# Shaping a minibinder against a Lachnospiraceae MFS transporter

The target is a Lachnospiraceae protein annotated as an MFS transporter; the sequence may represent just one domain.

Target sequence: MRRKDREVTNIEEIYKVIDECSCCRIGFYDEGEVYILPMNFGYSVCDNSTILYFHTAKEGRKIGLIEKSENVGFEMDTGNKLNVAEVACSCSTSFKSIIGSGAISFVNDKTEKEFALQKIMSQSTKKDGWKFDDKMLESVCIFKILVNKMTCKVHK

Starting 66-residue minibinder: GLSEEEEEEEELNSLFILLFFPQYLVMFRANGGNLDVVIAEMKDEGLSDLQIEAIVKKIKKEAAQQ

Predicted starting complex, target first:
């Protein structure tokens, strides 16, 4: 059951929540099983479209999961706090969360790969202006999620 | 001295670790501090023993600092 009174619909407030998050959990479906992988991420916005960017090594299970997938789910959260009261029914949880889904694909264009790495580093470090040489760009696999839908909820 | 090829490989490894350490730290914390899970993932992703050792050392240092 959804608590619509907790939903945040103002896009600038949603991006403030995303800015606070350090981990995005991606849900993959693979041959009857669901895999959830926690990853650091970055994001960008173009014409009200949100793109989440991720990096991974060029080998490993994640590569196969991304190759097979068209759409994935994702979740991120921040600000989680248990507000303890004297009685159990008065205890509550503070949180900020985003759940969503979107189309997953590799990023092969060198310029977009560099842009993605800038966003990923900025999300983690809160610093801009990173420099990546061609060897670094060739050494990583970049993929993205083009967000189709996204719901943000905040509970104080 | 290291050859030009060897110096390029060491430089690439350092940049690789810089980029990937935060990701493995996030994984470490998300798995309740289970380092064996993180090491298994690093091996699956093709990291060398030296890369894994360096990342594990950084994770342990971060976990010890509160």

The site on the target combines nonpolar side chains, including L117, M121, W130 and M136, with polar H55 and basic R61 and K62. All structures and binding outcomes here come from computation, not measurement.

Each variant is made from, and compared with, the working design: the best so far, initially the starting sequence. Changes are always in the binder and carry forward only where stated.

## 1. F16->H

Q: Binder F16, in helix 2, only grazes target M136. What does F16->H do?

A: Computed binding stays about level. Histidine hydrogen-bonds to target S139, including its backbone, while contacts elsewhere are both gained and lost. These shifts may cancel out.

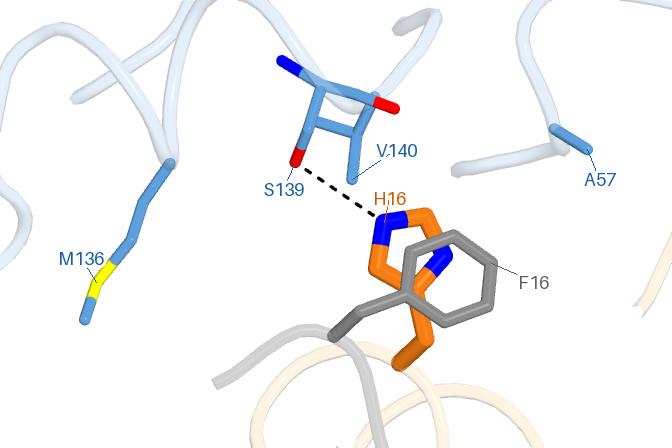
F16->H, with the old side chain gray, the new one orange, and target A57, M136, S139 and V140 blue. These views use one predicted model apiece and draw its polar contacts as dashes; some don't hold up in repeat predictions, and the text doesn't count them.

## 2. F16->I

Q: How does F16->I fare at the same position, on the fringe of target M136?

A: It is disfavored by the calculation, and no reliable pose emerges. Since histidine is tolerated, isoleucine's branching near the backbone may suit this helical position poorly.

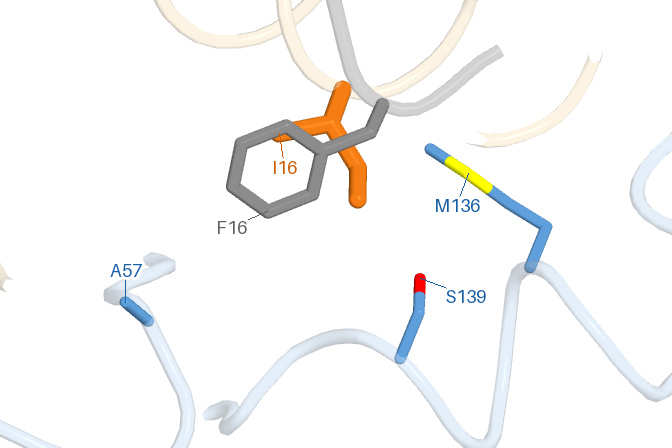
F16->I beside target A57, M136 and S139.

## 3. Q23->L

Q: Binder Q23, in helix 2, hydrogen-bonds to the backbone and side chain of target H55. What follows from Q23->L?

A: The variant is predicted to bind more weakly. Its placement is uncertain, but leucine's side chain cannot form those hydrogen bonds, a plausible cause.

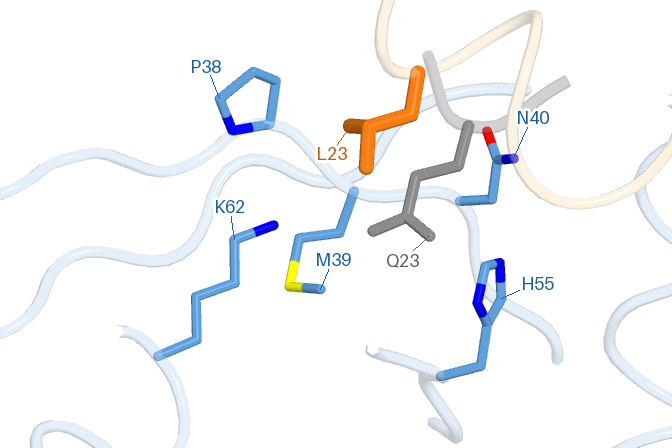
Q23->L near target M39, N40 and H55.

## 4. E45->A

Q: In helix 3, binder E45 rests against target A57 and forms a salt bridge with target K62. What is the effect of E45->A?

A: The predicted effect is roughly neutral. The salt bridge may be dispensable, although an unreliable pose leaves that reading tentative.

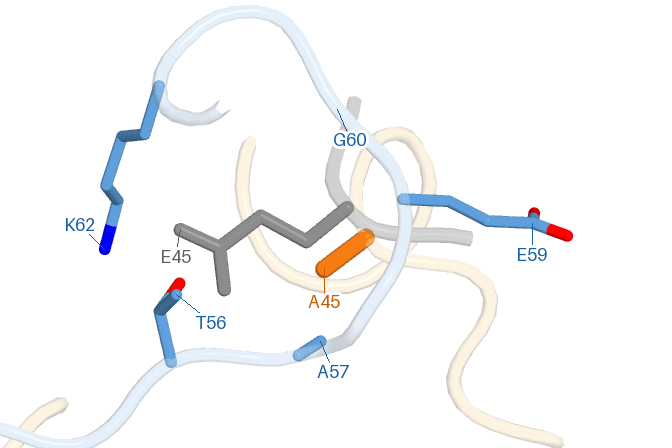
E45->A with target A57, E59 and K62.

## 5. F20->W

Q: Binder F20, in helix 2, lies against target H55, T56, A57 and V140. How does F20->W compare?

A: Computed binding goes up, and W20 enters the working design. Tryptophan meets the same residues, and binder P22 gains contact with target N40 and S124. The larger ring probably fills this patch more fully.

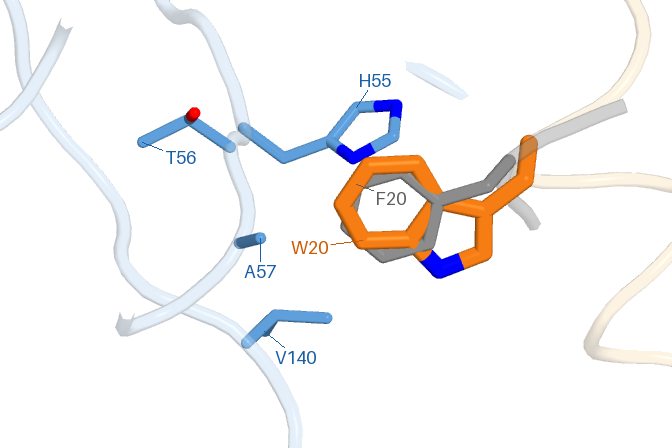
F20->W among target H55, T56, A57 and V140.

## 6. E45->Y

Q: Binder E45 still touches target A57 and pairs with target K62. What happens with E45->Y?

A: The result is a predicted loss. Tyrosine keeps the contact with target A57, but neither it nor binder E41 forms a salt bridge to target K62. Because alanine was tolerated, the trouble may be a bulky ring disturbing the neighboring charge pair.

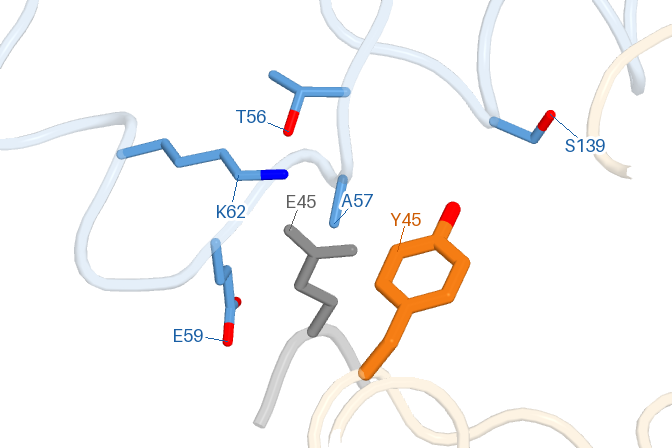
E45->Y near target T56, A57 and K62.

## 7. L18->Y + V26->L + E41->R

Q: In binder helix 2, L18 touches target M121 and W130, and V26 touches target C23, P38 and M39. Binder E41, in helix 3, pairs with target K62. What does L18->Y + V26->L + E41->R do?

A: Computed binding drops sharply, with no dependable pose. Arginine may repel target K62, and the larger side chains may crowd the interface, but their effects cannot be separated.

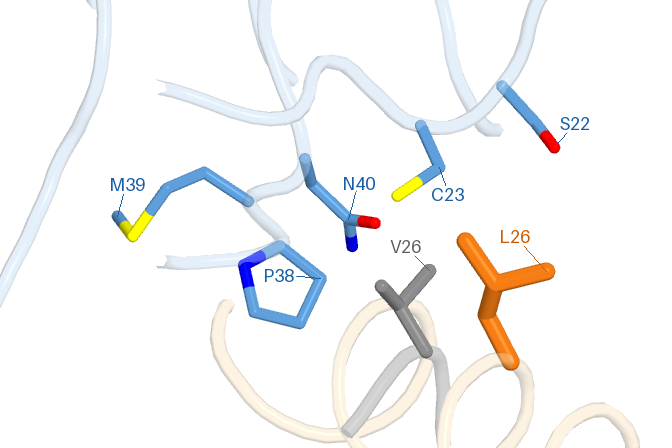
V26->L beside target C23, P38 and M39.

## 8. E41->S

Q: Binder E41 forms a salt bridge with target K62. How does E41->S fare on its own?

A: It is strongly disfavored by the calculation, and the binder's position is unresolved. Short, neutral serine cannot replace the charge pair, suggesting that this acid matters more than the one at binder position 45.

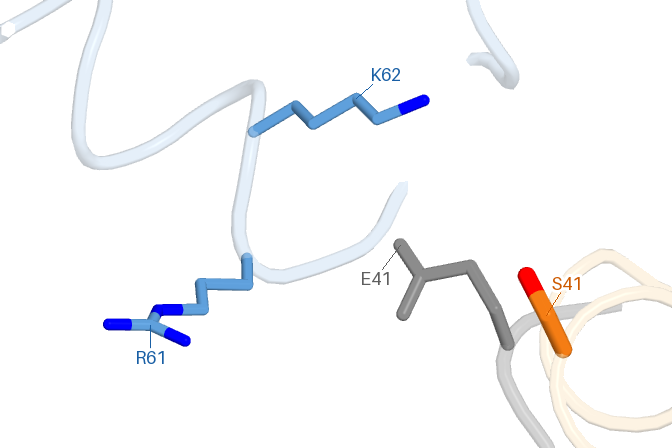
E41->S with target R61 and K62.

## 9. L19->E

Q: Binder L19, in helix 2, nestles among target H55, L117, M121 and M136, with a backbone hydrogen bond to that histidine. What comes of L19->E?

A: A large predicted loss follows. No trustworthy pose is available, but burying a carboxylate among mostly nonpolar side chains would probably be costly.

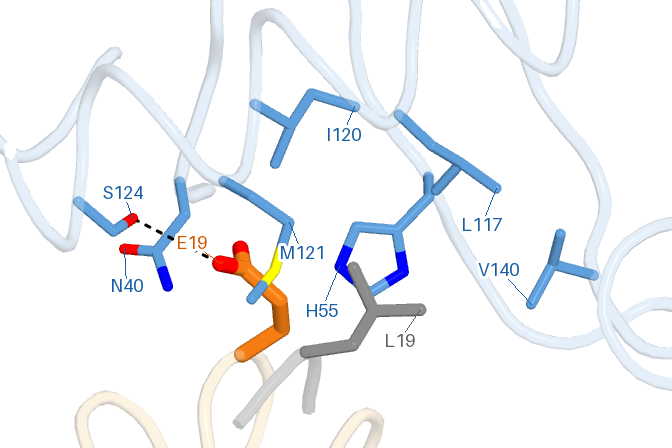
L19->E among target H55, L117, I120 and M121.

## 10. L2->M + W20->F + Q65->S

Q: Binder W20 contacts target H55, T56, A57 and V140, while binder L2 (loop) and Q65 (helix 4) have no lasting partners. What does L2->M + W20->F + Q65->S do?

A: The predicted effect is negative. Phenylalanine keeps tryptophan's partners and the other new residues stay unengaged, but binder P22 loses target N40 and S124. This mirrors variant 5, pointing to the smaller ring as the likely cause.

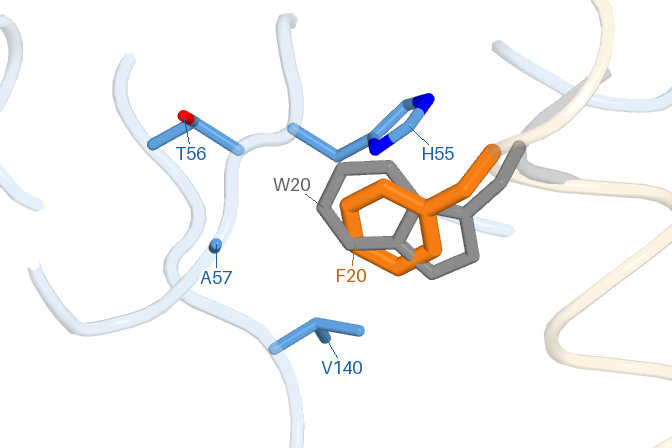
W20->F among target H55, T56, A57 and V140.

## 11. A30->I

Q: Binder A30, in helix 2, sits against target P38. What is predicted for A30->I?

A: Computed binding goes down, and the bound arrangement becomes uncertain. The space against the target's rigid proline may fit little more than a methyl group.

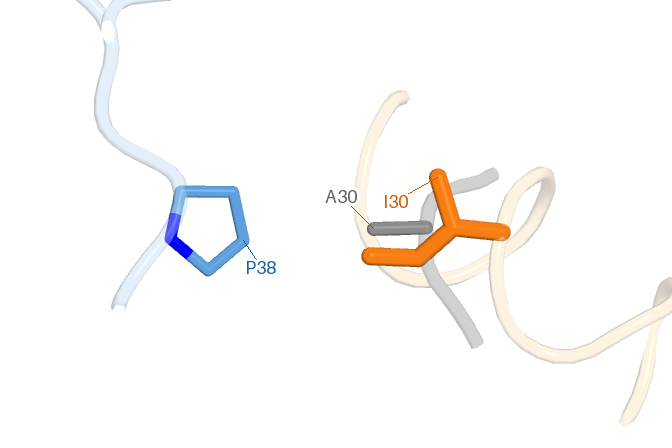
A30->I beside target P38.

## 12. L18->D + P22->T + D44->Q

Q: In binder helix 2, L18 contacts target M121 and W130, and P22 contacts target N40 and S124. Binder D44, in helix 3, hydrogen-bonds to the backbone of target R61. How does L18->D + P22->T + D44->Q fare?

A: The variant is predicted to bind far more weakly and cannot be placed reliably. A charge facing nonpolar residues and a disturbed hydrogen bond are both plausible causes, though no change is isolated.

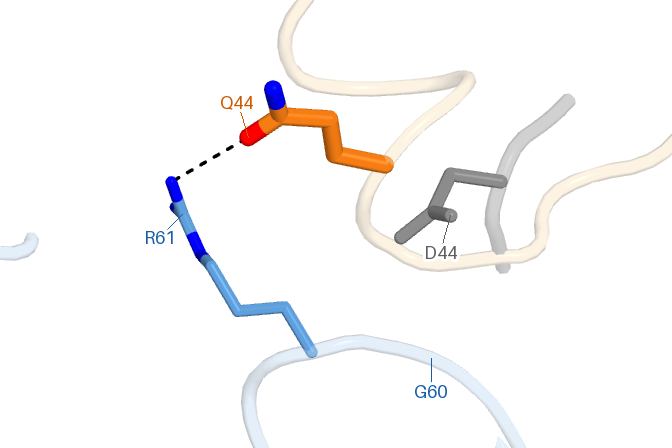
D44->Q next to target G60 and R61.

## 13. L47->R

Q: Binder L47 lies in a loop and makes no consistent target contact. What does L47->R do?

A: It brings a large predicted gain and joins the working design. Arginine only brushes target A57. Binder Q23 gains hydrogen bonds to target N40 and H55, and binder D44 meets target G60, while binder L19 and W20 lose some packing. The binder may settle differently, but arginine's own contact does not explain so large an effect.

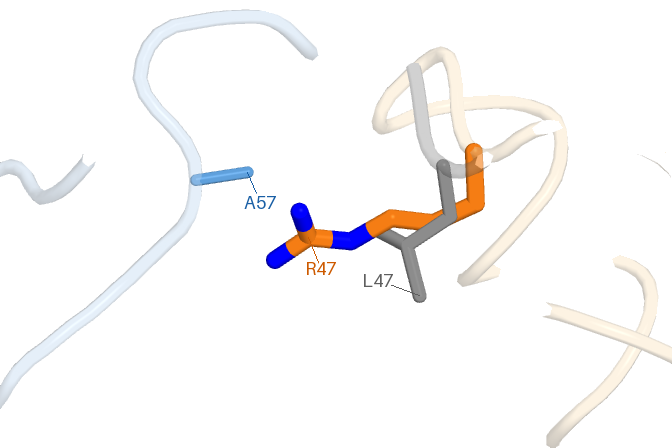
L47->R near target A57.

## 14. E10->L + S14->P + F16->M

Q: Binder E10 (helix 1), S14 and F16 (helix 2) currently lack stable target contacts. What follows from E10->L + S14->P + F16->M?

A: The combination is favored by the calculation and carries forward. Binder L10 reaches target K135 and M136, binder M16 meets target F132 and M136, and binder P14 stays unengaged. Binder L2 and L15 also gain packing. A broader nonpolar interface probably helps, though no single change can take the credit.

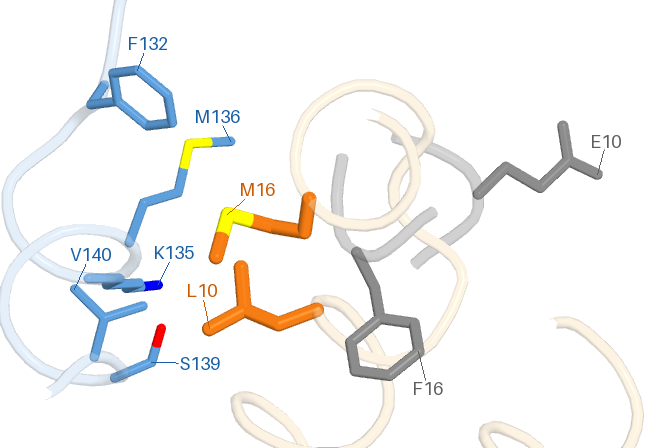
F16->M + E10->L with target F132, K135 and M136.

## 15. L18->I + Q23->G + E45->S

Q: Binder L18 touches target M121, T125 and W130; binder Q23 touches target M39 and hydrogen-bonds to target H55; binder E45 engages target A57 and K62. What about L18->I + Q23->G + E45->S?

A: The predicted effect is strongly negative. Isoleucine retains only target M121, glycine merely skims target N40, and serine makes glancing contacts without a salt bridge. Reduced packing and the missing hydrogen bond probably add up, and glycine may also loosen the helix.

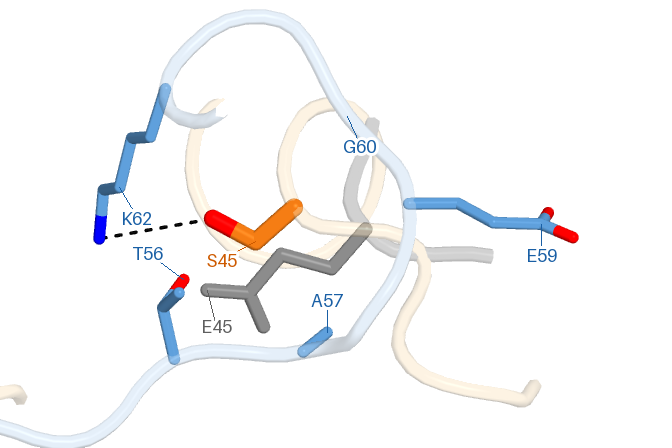
E45->S near target A57, E59, G60 and K62.

## 16. E53->K

Q: Binder E53, in helix 4, has no persistent partner on the target. What is the effect of E53->K?

A: Computed binding falls steeply. Lysine finds no partner either, yet binder L2 loses target K135, and binder L15 loses target W130 and F132. Direct contacts at the changed position offer no explanation; the charge reversal may alter the binder's fold or overall electrostatics.

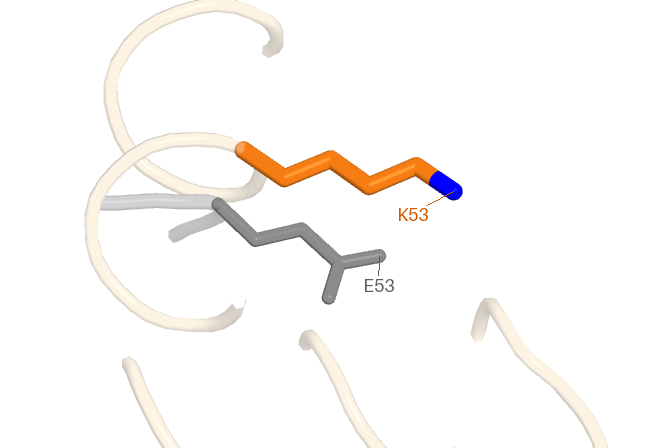
E53->K, with no target residue close enough to draw.

## 17. E7->K + P22->H + E45->D

Q: Binder E7, in helix 1, has no regular target contact, binder P22 touches target S124, and binder E45 engages target A57 and K62. How does E7->K + P22->H + E45->D compare?

A: It is predicted to bind more tightly and becomes the working design. Histidine spans target S124 and T125, aspartate preserves glutamate's packing and salt bridge, and lysine stays unengaged. Histidine's wider reach may help, although its contribution is not isolated.

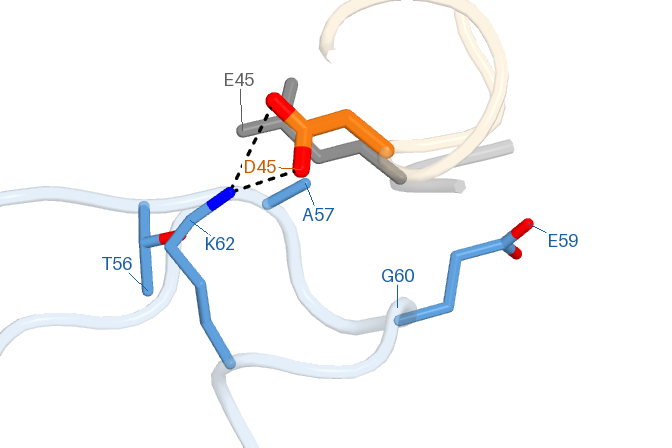
E45->D beside target A57, G60 and K62.

## 18. L10->Y + M16->I + D44->S

Q: Binder L10 contacts target K135 and M136, binder M16 contacts target F132 and M136, and binder D44 engages target G60 and the R61 backbone. What does L10->Y + M16->I + D44->S do?

A: The calculation disfavors it. Tyrosine keeps target K135 and hydrogen-bonds to the backbone of target M136, but isoleucine loses target F132 and serine disengages, as does binder L2. These losses may outweigh new packing by binder W20. Isoleucine at position 16 was also disfavored alone.

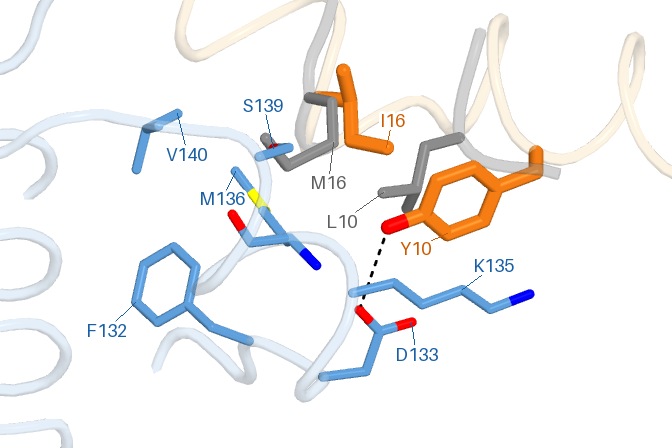
L10->Y + M16->I near target F132, K135 and M136.

## 19. L15->M + L18->E + L19->Y

Q: In binder helix 2, L15 covers target W130, F132 and M136; L18 covers target M121 and W130; and L19 covers target H55, L117 and M121. What comes of L15->M + L18->E + L19->Y?

A: The predicted loss is large. Tyrosine keeps its predecessor's partners, adds target V140 and hydrogen-bonds to target H55, but methionine holds only target M136 and glutamate has no lasting contact. Uncovering the nonpolar patch around target W130 is a likely cause, though any of the changes may contribute.

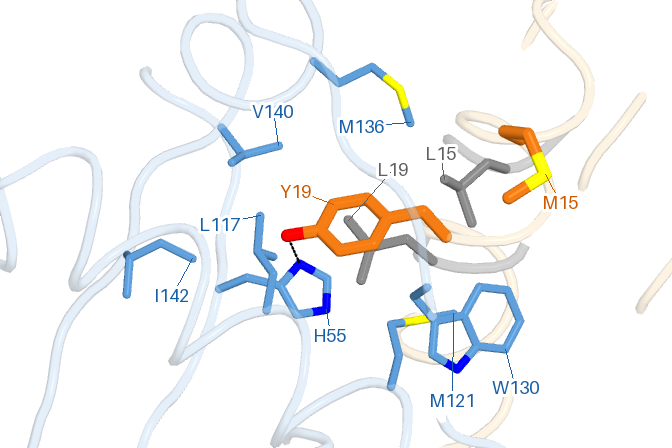
L19->Y + L15->M among target H55, M121, W130 and M136.

## The final design

The best design overall is variant 17, predicted to bind far more tightly than the start, with a confidently modelled interface. It carries E7->K + E10->L + S14->P + F16->M + F20->W + P22->H + E45->D + L47->R.

Final sequence: GLSEEEKEELELNPLMILLWFHQYLVMFRANGGNLDVVIAEMKDDGRSDLQIEAIVKKIKKEAAQQ

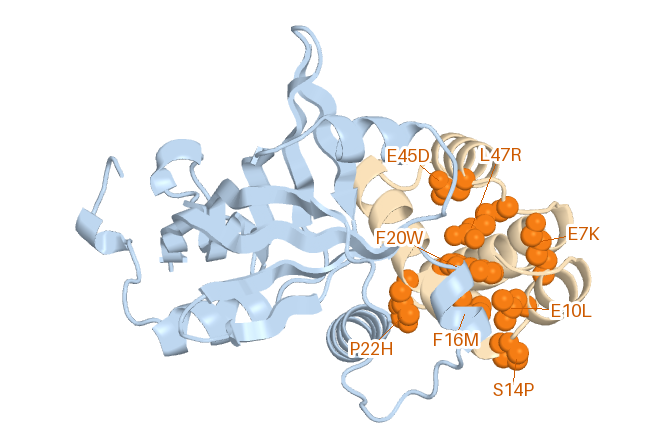
The whole final complex, with the target pale blue, the binder pale orange, and side chains that differ from the start as orange spheres.

## What this target wants from a binder

The predictions favor a nonpolar face on binder helix 2, where L15, M16, L18 and L19 cover target L117, M121, W130, F132 and M136. Binder L2 and L10 extend that face toward target K135. Further along the binder helix, they favor hydrogen-bonding glutamine at 23 and small alanine at 30, with V26 packing between them. Tryptophan is preferred to phenylalanine at 20, although it is not among the final model's steady contacts. Support for binder L10, M16 and H22 comes only from combined changes.

On binder helix 3, the predictions favor acids facing target G60, R61 and K62. The case is clearest for binder E41 and less direct for D44, while position 45 accepts either acid and possibly alanine. Binder R47 and E53 are strongly favored despite little or no direct contact.

The calculations argue against acids at binder positions 19 and probably 18, isoleucine at 16 or 30, leucine at 23, tyrosine at 45, removing the charge at 41 and reversing it at 53.